The starting design is a 63-residue helical minibinder, modelled against an MPN domain-containing protein from Weissella. Its second and third helices supply most of the contacts, with some help from the first.

The target sequence, which may be one domain of the protein: MTRTEHLIEEYQKQLGYYPQEECWIIFLNSQMNVLGRQLIARGDLTHVTVHPRDVFRGAVAINAYCFIILHNHPSGNKTPSMADLRVARQLMVCGEIMQIHLCDFWILTAHDHYSFHEQGILKKQ

The starting binder: MMTPELEEFEEAYEEAYASGTVKENRSRLISLLQKAFEFGDRKDFEALFDRLVAITDRKEKNQ

Predicted starting complex, target first:
Amino acid sequence: MTRTEHLIEEYQKQLGYYPQEECWIIFLNSQMNVLGRQLIARGDLTHVTVHPRDVFRGAVAINAYCFIILHNHPSGNKTPSMADLRVARQLMVCGEIMQIHLCDFWILTAHDHYSFHEQGILKKQ
Amino acid sequence: MMTPELEEFEEAYEEAYASGTVKENRSRLISLLQKAFEFGDRKDFEALFDRLVAITDRKEKNQ
Repeated sequence: MTRTEHLIEEYQKQLGYYPQEECWIIFLNSQMNVLGRQLIARGDLTHVTVHPRDVFRGAVAINAYCFIILHNHPSGNKTPSMADLRVARQLMVCGEIMQIHLCDFWILTAHDHYSFHEQGILKKQ
Repeated sequence: MMTPELEEFEEAYEEAYASGTVKENRSRLISLLQKAFEFGDRKDFEALFDRLVAITDRKEKNQ
């Protein structure tokens, strides 16, 4: 099991049945070791808002090479929302400027997950 | 309204992007954006990055 598969499994256990949406960042160094983990948003039961400003302030402070952003969908629907797609693209563009890359974006449910990387969403030209 | 720091970043980025010199200007662009993170509010950054995404997506499609 890869390091990312271990992290997915860990957060799925933590958040898969959780009734509130939480959004977390995992900050990584260039060797893909975890530097830190941060809860950046918690919604009630309807949605959580991710702000690129907050993501990159954290990434700069911890001197991250890249980061993984994730949140759970209490509904059990792993399909990204339009808001998820919008913020992922914003993080990719800002990450290219800052040279702190969005490594992956995960949507977690109790029984499944959606990885933007695996679905080809994070490809660059 | 955007802060002066965020306006300075956006102007510098658009100029570098249009002239193909983002790499040559990267240190300055990072410094301006880091400074802007301290003063700009979240909505200003969302609006800015929507504009930057649109510029980037347009160029990628022309390839």

The binder's Phe9, Tyr13, Ile30, Leu33 and Gln34 gather around a hydrophobic patch formed by the target's Ile97 and Met98. Binder helix 3 runs along the target helix bearing Arg86, Arg89, Gln90 and Val93, and the binder's turn between helices 2 and 3 sits by the target's Arg53. All structures here are computed, as is every verdict on whether a mutation helps, hurts or leaves binding alone. Each trial mutates the best design so far, called the template, and is compared with it.

The first trial combines G40S and R42E. The binder's Gly40, in the turn, hydrogen-bonds through its backbone to the target's Arg53. The binder's Arg42, early in helix 3, rests against the target's His51 and forms a salt bridge with Asp54, but also lies near the positive Arg53. The pair scores far below the template, and no reliable pose emerges. Glycine often allows turn geometries that serine resists, though this trial cannot separate that effect from the charge reversal.

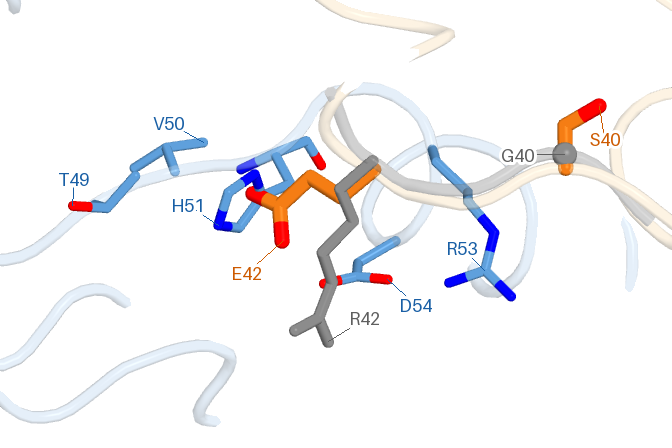
G40S and R42E laid onto the template's pose by the target's His51, Arg53 and Asp54, with old side chains gray, new ones orange and target residues blue. Dashes in these pictures mark polar contacts in a single prediction; only those that persist from model to model count as bonds in the text.

Trial 2 makes R42E alone, swapping the positive side chain near the target's His51, Arg53 and Asp54 for a negative one. The modelled interaction gets much weaker, again without a dependable pose. Losing the bridge to Asp54 may matter in this setting. Since R42E is enough to cause such a drop, the first trial says little about Ser40.

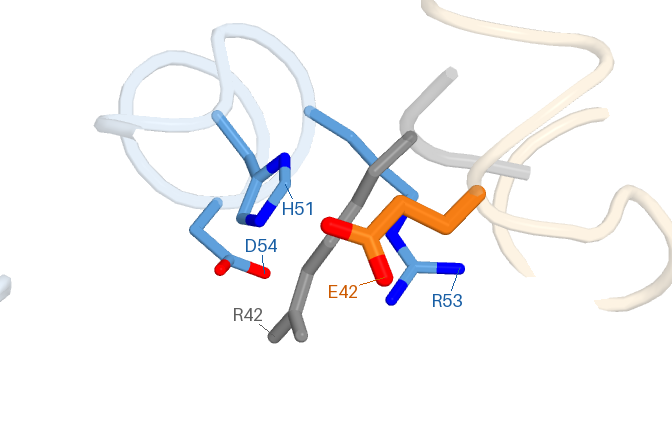
R42E beside the target's His51, Arg53 and Asp54.

Next comes Y13F, which removes the hydroxyl from a helix 1 ring that leans on the target's Ile97. It scores below the template, and its placement is uncertain. Phenylalanine should suit an isoleucine neighbor, so the known contact doesn't explain the loss.

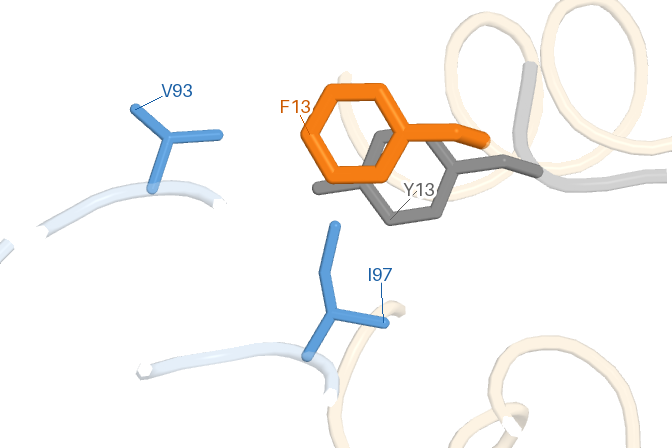
Y13F near the target's Val93 and Ile97.

In trial 4, E60D shortens an acid near the end of binder helix 3 that pairs with the target's Arg89. This is predicted to diminish binding sharply, and no clear pose remains. Aspartate keeps the charge but has less reach and is less at home in a helix; either could contribute.

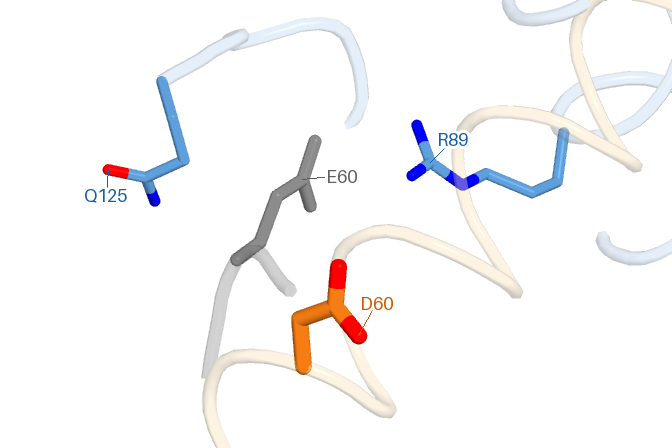
E60D laid onto the template's pose near the target's Arg89 and Gln125.

The binder's Leu52, in helix 3, only grazes the target's Val93 and Ile97. Trial 5 enlarges it with L52Y. The variant scores far below the template and has no settled position on the target. A rigid ring may be hard to fit here, even though the leucine makes so little contact.

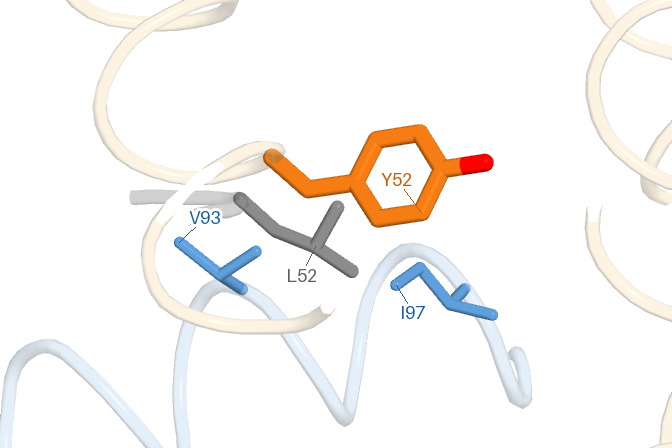
L52Y beside the target's Val93 and Ile97.

Trial 6, E38F, puts an aromatic ring in place of a helix 2 glutamate that has no steady contact with the target. The modelled interaction weakens greatly, leaving no trustworthy pose. No lost contact accounts for this, although a greasy ring may be a poor substitute for an acid near the target's Arg53 and Arg57.

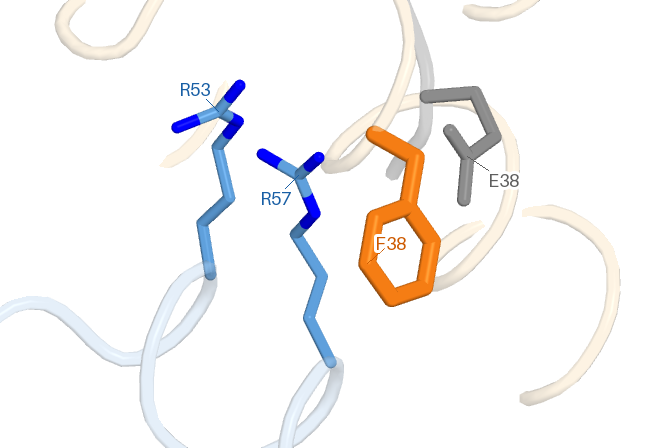
E38F laid onto the template's pose near the target's Arg53 and Arg57.

Y13P and R26N arrive together in trial 7. The binder's Tyr13 touches the target's Ile97, while its Arg26, in helix 2, hydrogen-bonds to the target backbone at Glu96 and Ile97 and lies against Gln99. The result falls far below the template, with no convincing pose. Proline could disrupt helix 1 and asparagine may be too short to reach that backbone, but their effects can't be told apart.

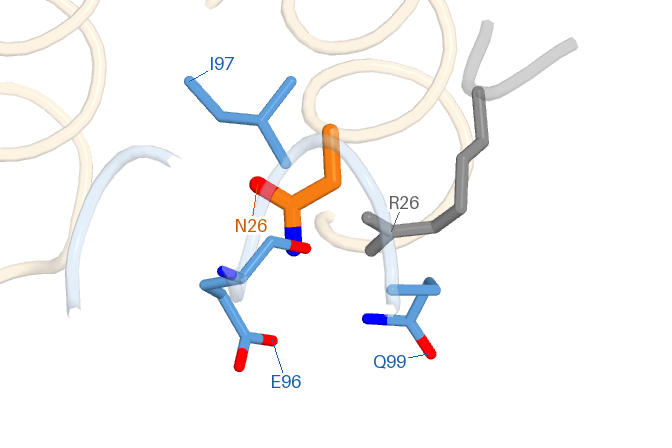
R26N laid onto the template's pose by the target's Glu96, Ile97 and Gln99.

Trial 8 pairs D57F with E60S, replacing two helix 3 acids that each form a salt bridge with the target's Arg89. Predicted binding drops steeply, and the binder cannot be placed with confidence. Depriving Arg89 of both partners is a plausible cause, though neither mutation can be singled out.

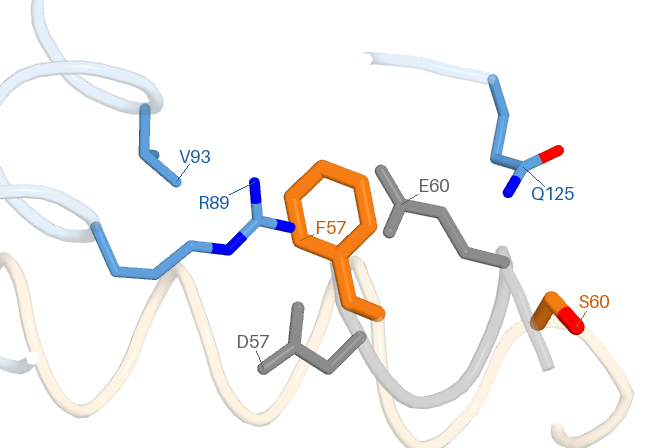
D57F and E60S laid onto the template's pose near the target's Arg89, Val93 and Gln125.

With L52F, trial 9 returns to the binder leucine that skims the target's Val93 and Ile97. It scores far below the template and yields no reliable pose. Tyrosine and phenylalanine fare alike, which points to the ring's bulk or shape more than to the hydroxyl.

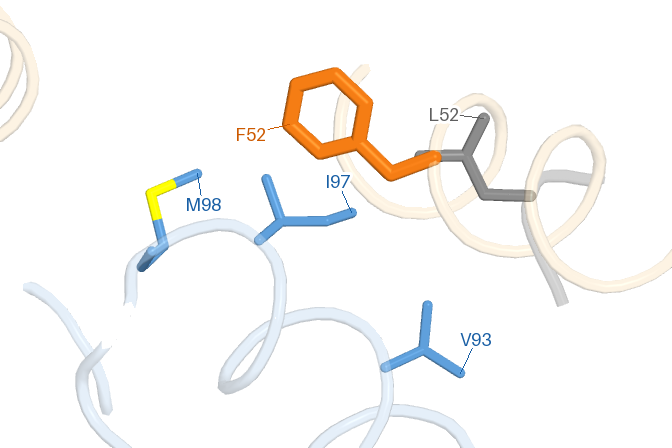
L52F near the target's Val93, Ile97 and Met98.

Trial 10 combines R42E with F49L. The binder's Arg42 sits by the target's His51, Arg53 and Asp54, and its Phe49, in helix 3, presses against the target's Gln90 and Cys94. The modelled interaction gets much stronger, and both mutations enter the template.

Leu49 keeps the old contacts and adds the target's Pro52. The binder's Leu33 now reaches the target's Ile97, and its Leu52 settles against Val93, suggesting that the smaller side chain lets the helices seat more snugly. Glu42 still touches the target's His51, but sits near the like charge of Asp54, and the binder's Glu60 loses its bridge to Arg89. Because R42E alone scored so poorly, F49L makes the difference between those two variants. Whether Leu49 would do as well alongside Arg42 is untested.

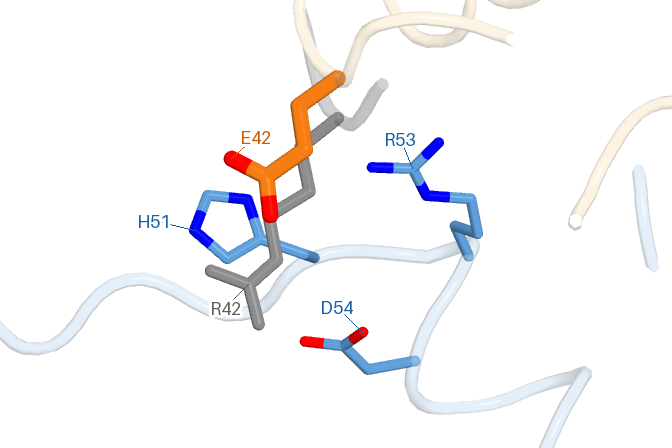
R42E, one of this trial's two mutations, beside the target's His51, Arg53 and Asp54.

Trial 11 applies F45L to a helix 3 ring that, in the new template, contacts the target's Pro52 and Arg53. It is predicted to boost binding and is carried forward. Leu45 keeps only the Arg53 contact, but the binder's Glu42 gains a hydrogen bond to the target's His51 and no longer crowds Asp54, while its Glu60 recovers the bridge to Arg89. The binder's Phe37 loses contact with the target's Met98, and its Glu38 gives up a bridge to Arg57 present in the previous template. On balance, the smaller side chain probably lets nearby polar groups find better positions.

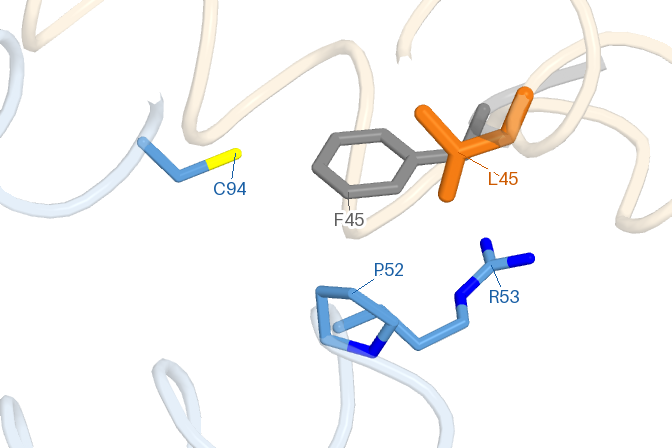
F45L beside the target's Pro52, Arg53 and Cys94.

R26Q, in trial 12, changes the binder arginine that now hydrogen-bonds to the backbone of the target's Glu96 and rests on Gln99. It scores about level with the template, which stays as it is. Gln26 bonds to the backbone of the target's Ile97 instead and still touches Gln99. A long hydrogen-bond donor seems sufficient here, with or without a charge.

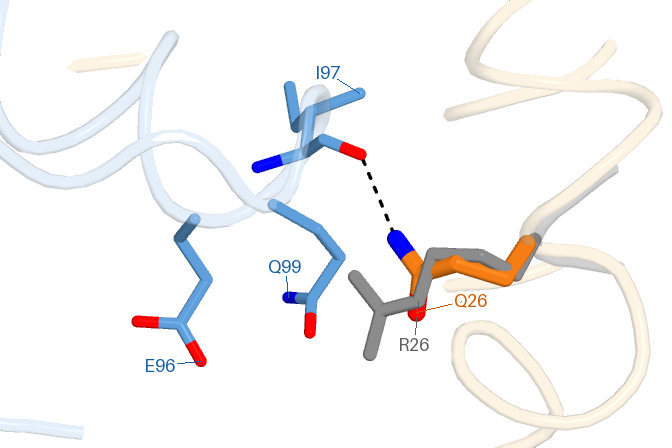
R26Q by the target's Glu96, Ile97 and Gln99.

Trial 13 makes E38D and V53E. The binder's Glu38 brushes the target's Arg53, while its Val53, in helix 3, nestles among the target's Arg89, Gln90 and Val93. The modelled interaction becomes much weaker, and the pose shifts. Asp38 remains peripheral. Glu53 forms a salt bridge with the target's Arg89 and still touches Val93, but loses Gln90. The binder's Leu33 comes off the target's Ile97, and its Arg26 changes partners. The new bridge apparently cannot make up for disturbed packing, though E38D may share responsibility.

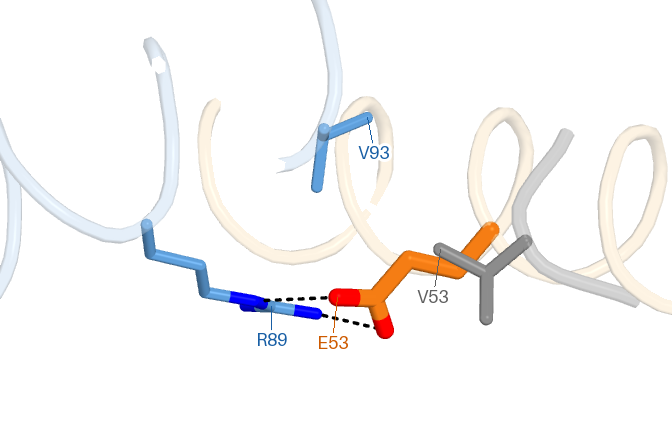
V53E by the target's Arg89 and Val93, with the old binder laid onto the new pose.

In trial 14, T56Q lengthens a helix 3 residue that touches the target's Val93. Predicted binding is essentially unchanged, and the mutation is not kept. Gln56 preserves the contact, so this position seems to have some room. The binder's Glu60 loses its bridge to Arg89 at no evident net cost.

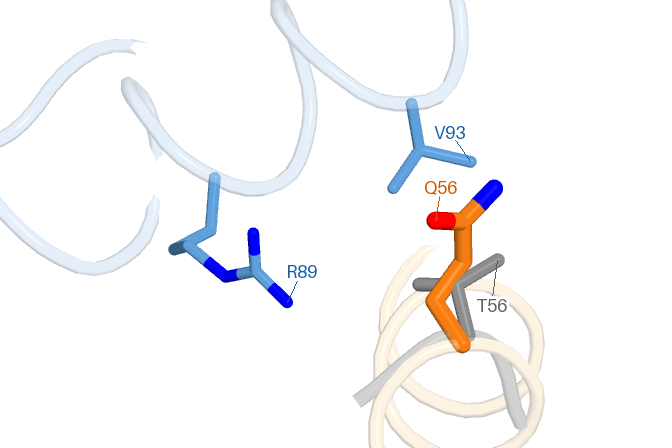
T56Q near the target's Arg89 and Val93.

Trial 15 tries E38Q with V53N, again changing the binder's light contact with the target's Arg53 and its valine against Arg89, Gln90 and Val93. The pair scores far below the template, without a credible pose. Both polar replacements for the binder's Val53 accompany large drops, consistent with a need for a nonpolar side chain, but each came with a change at position 38.

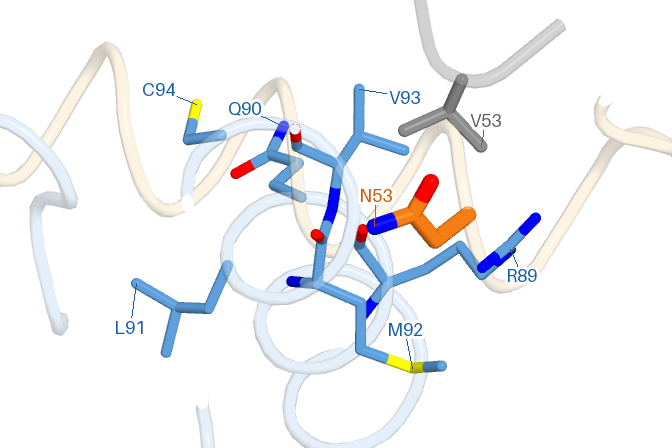
V53N laid onto the template's pose along the target helix from Arg89 to Cys94.

D41A, in trial 16, trims an aspartate in the binder's turn that makes only glancing contact with the target's Arg53. It is predicted to diminish binding greatly, and no firm pose is found. The interface contacts offer little explanation. An aspartate just before a helix often caps it, so the cost may lie in the binder's own fold.

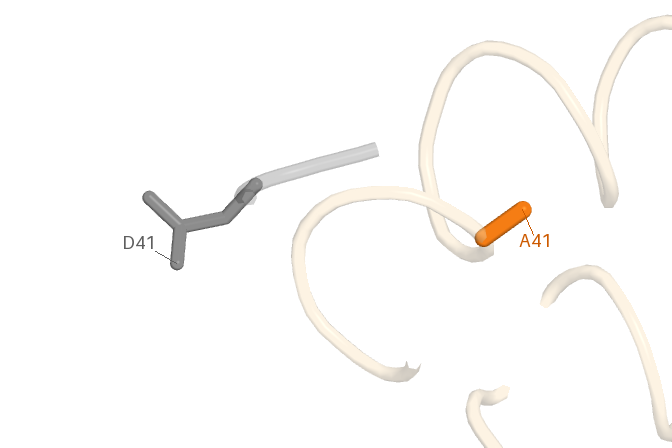
D41A laid onto the template's pose, with no target residue close enough to draw.

Trial 17, E60Q, neutralizes the binder acid that bridges to the target's Arg89 and lies against Lys124. The modelled interaction holds roughly steady, and the template is retained. Gln60 makes no lasting target contact, so this bridge appears dispensable. That makes the large drop with E60D, on the starting design, hard to attribute to a lost bridge alone.

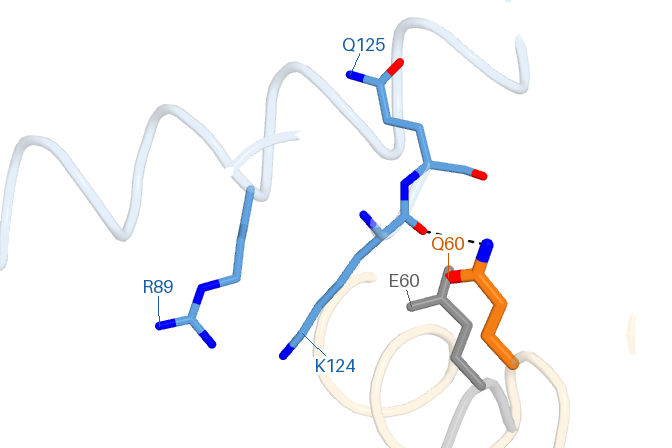
E60Q near the target's Arg89, Lys124 and Gln125.

Trial 18 makes D57L, replacing the binder's other acidic partner for the target's Arg89 with a hydrophobic side chain. It scores far below the template and has no dependable pose. Leucine cannot pair with arginine's charge, and the contrast with E60Q suggests that Asp57 is the more important partner.

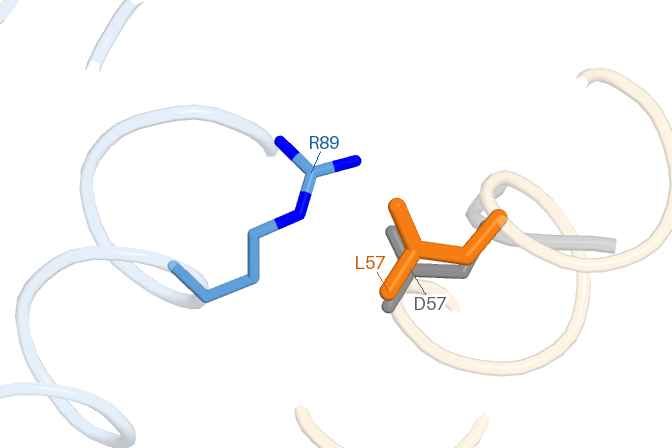
D57L laid onto the template's pose beside the target's Arg89.

The best design overall is the one from trial 11, carrying R42E, F45L and F49L. It scores far above the start, and its interface is predicted with confidence.

Its sequence: MMTPELEEFEEAYEEAYASGTVKENRSRLISLLQKAFEFGDEKDLEALLDRLVAITDRKEKNQ

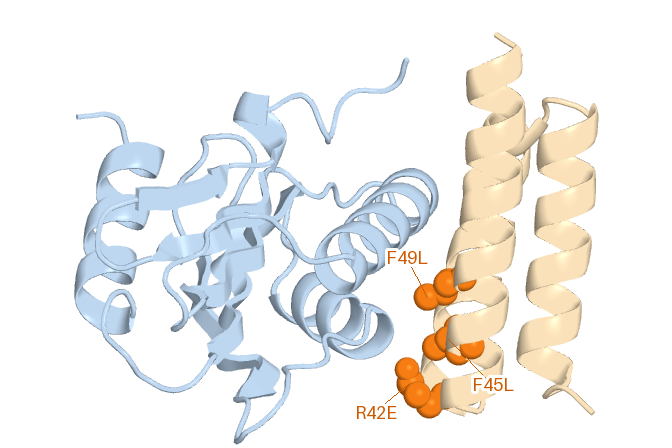
The whole final complex, with the target pale blue, the binder pale orange and the side chains that differ from the start shown as orange spheres.

The predictions favor a binder with a compact nonpolar center. Leucines at binder positions 45 and 49 do better than phenylalanines in the settings tried, with Leu45 against the target's Arg53 and Leu49 against Pro52, Gln90 and Cys94. The binder's Val53 covers the target's Val93, its Phe37 meets Arg53, Phe56 and Cys94, and its Tyr13, Ile30, Leu33 and Gln34 cover the Ile97 and Met98 patch.

Around that center, the models favor acids facing the target's arginines: Asp57 for Arg89, and the untested Glu46 and Asp50 for Arg86. The binder's Glu42 engages the target's His51 and Arg53 in the final model, but scores well only in designs that also carry Leu49. Binder position 26 suits a long hydrogen-bond donor, and positions 56 and 60 accept glutamine.

The predictions argue against aromatic rings at binder positions 38 and 52, aspartate at 60, and replacing Tyr13, Asp41 or Asp57. Less certainly, they also disfavor a polar residue in place of the binder's Val53, even one that gains a salt bridge.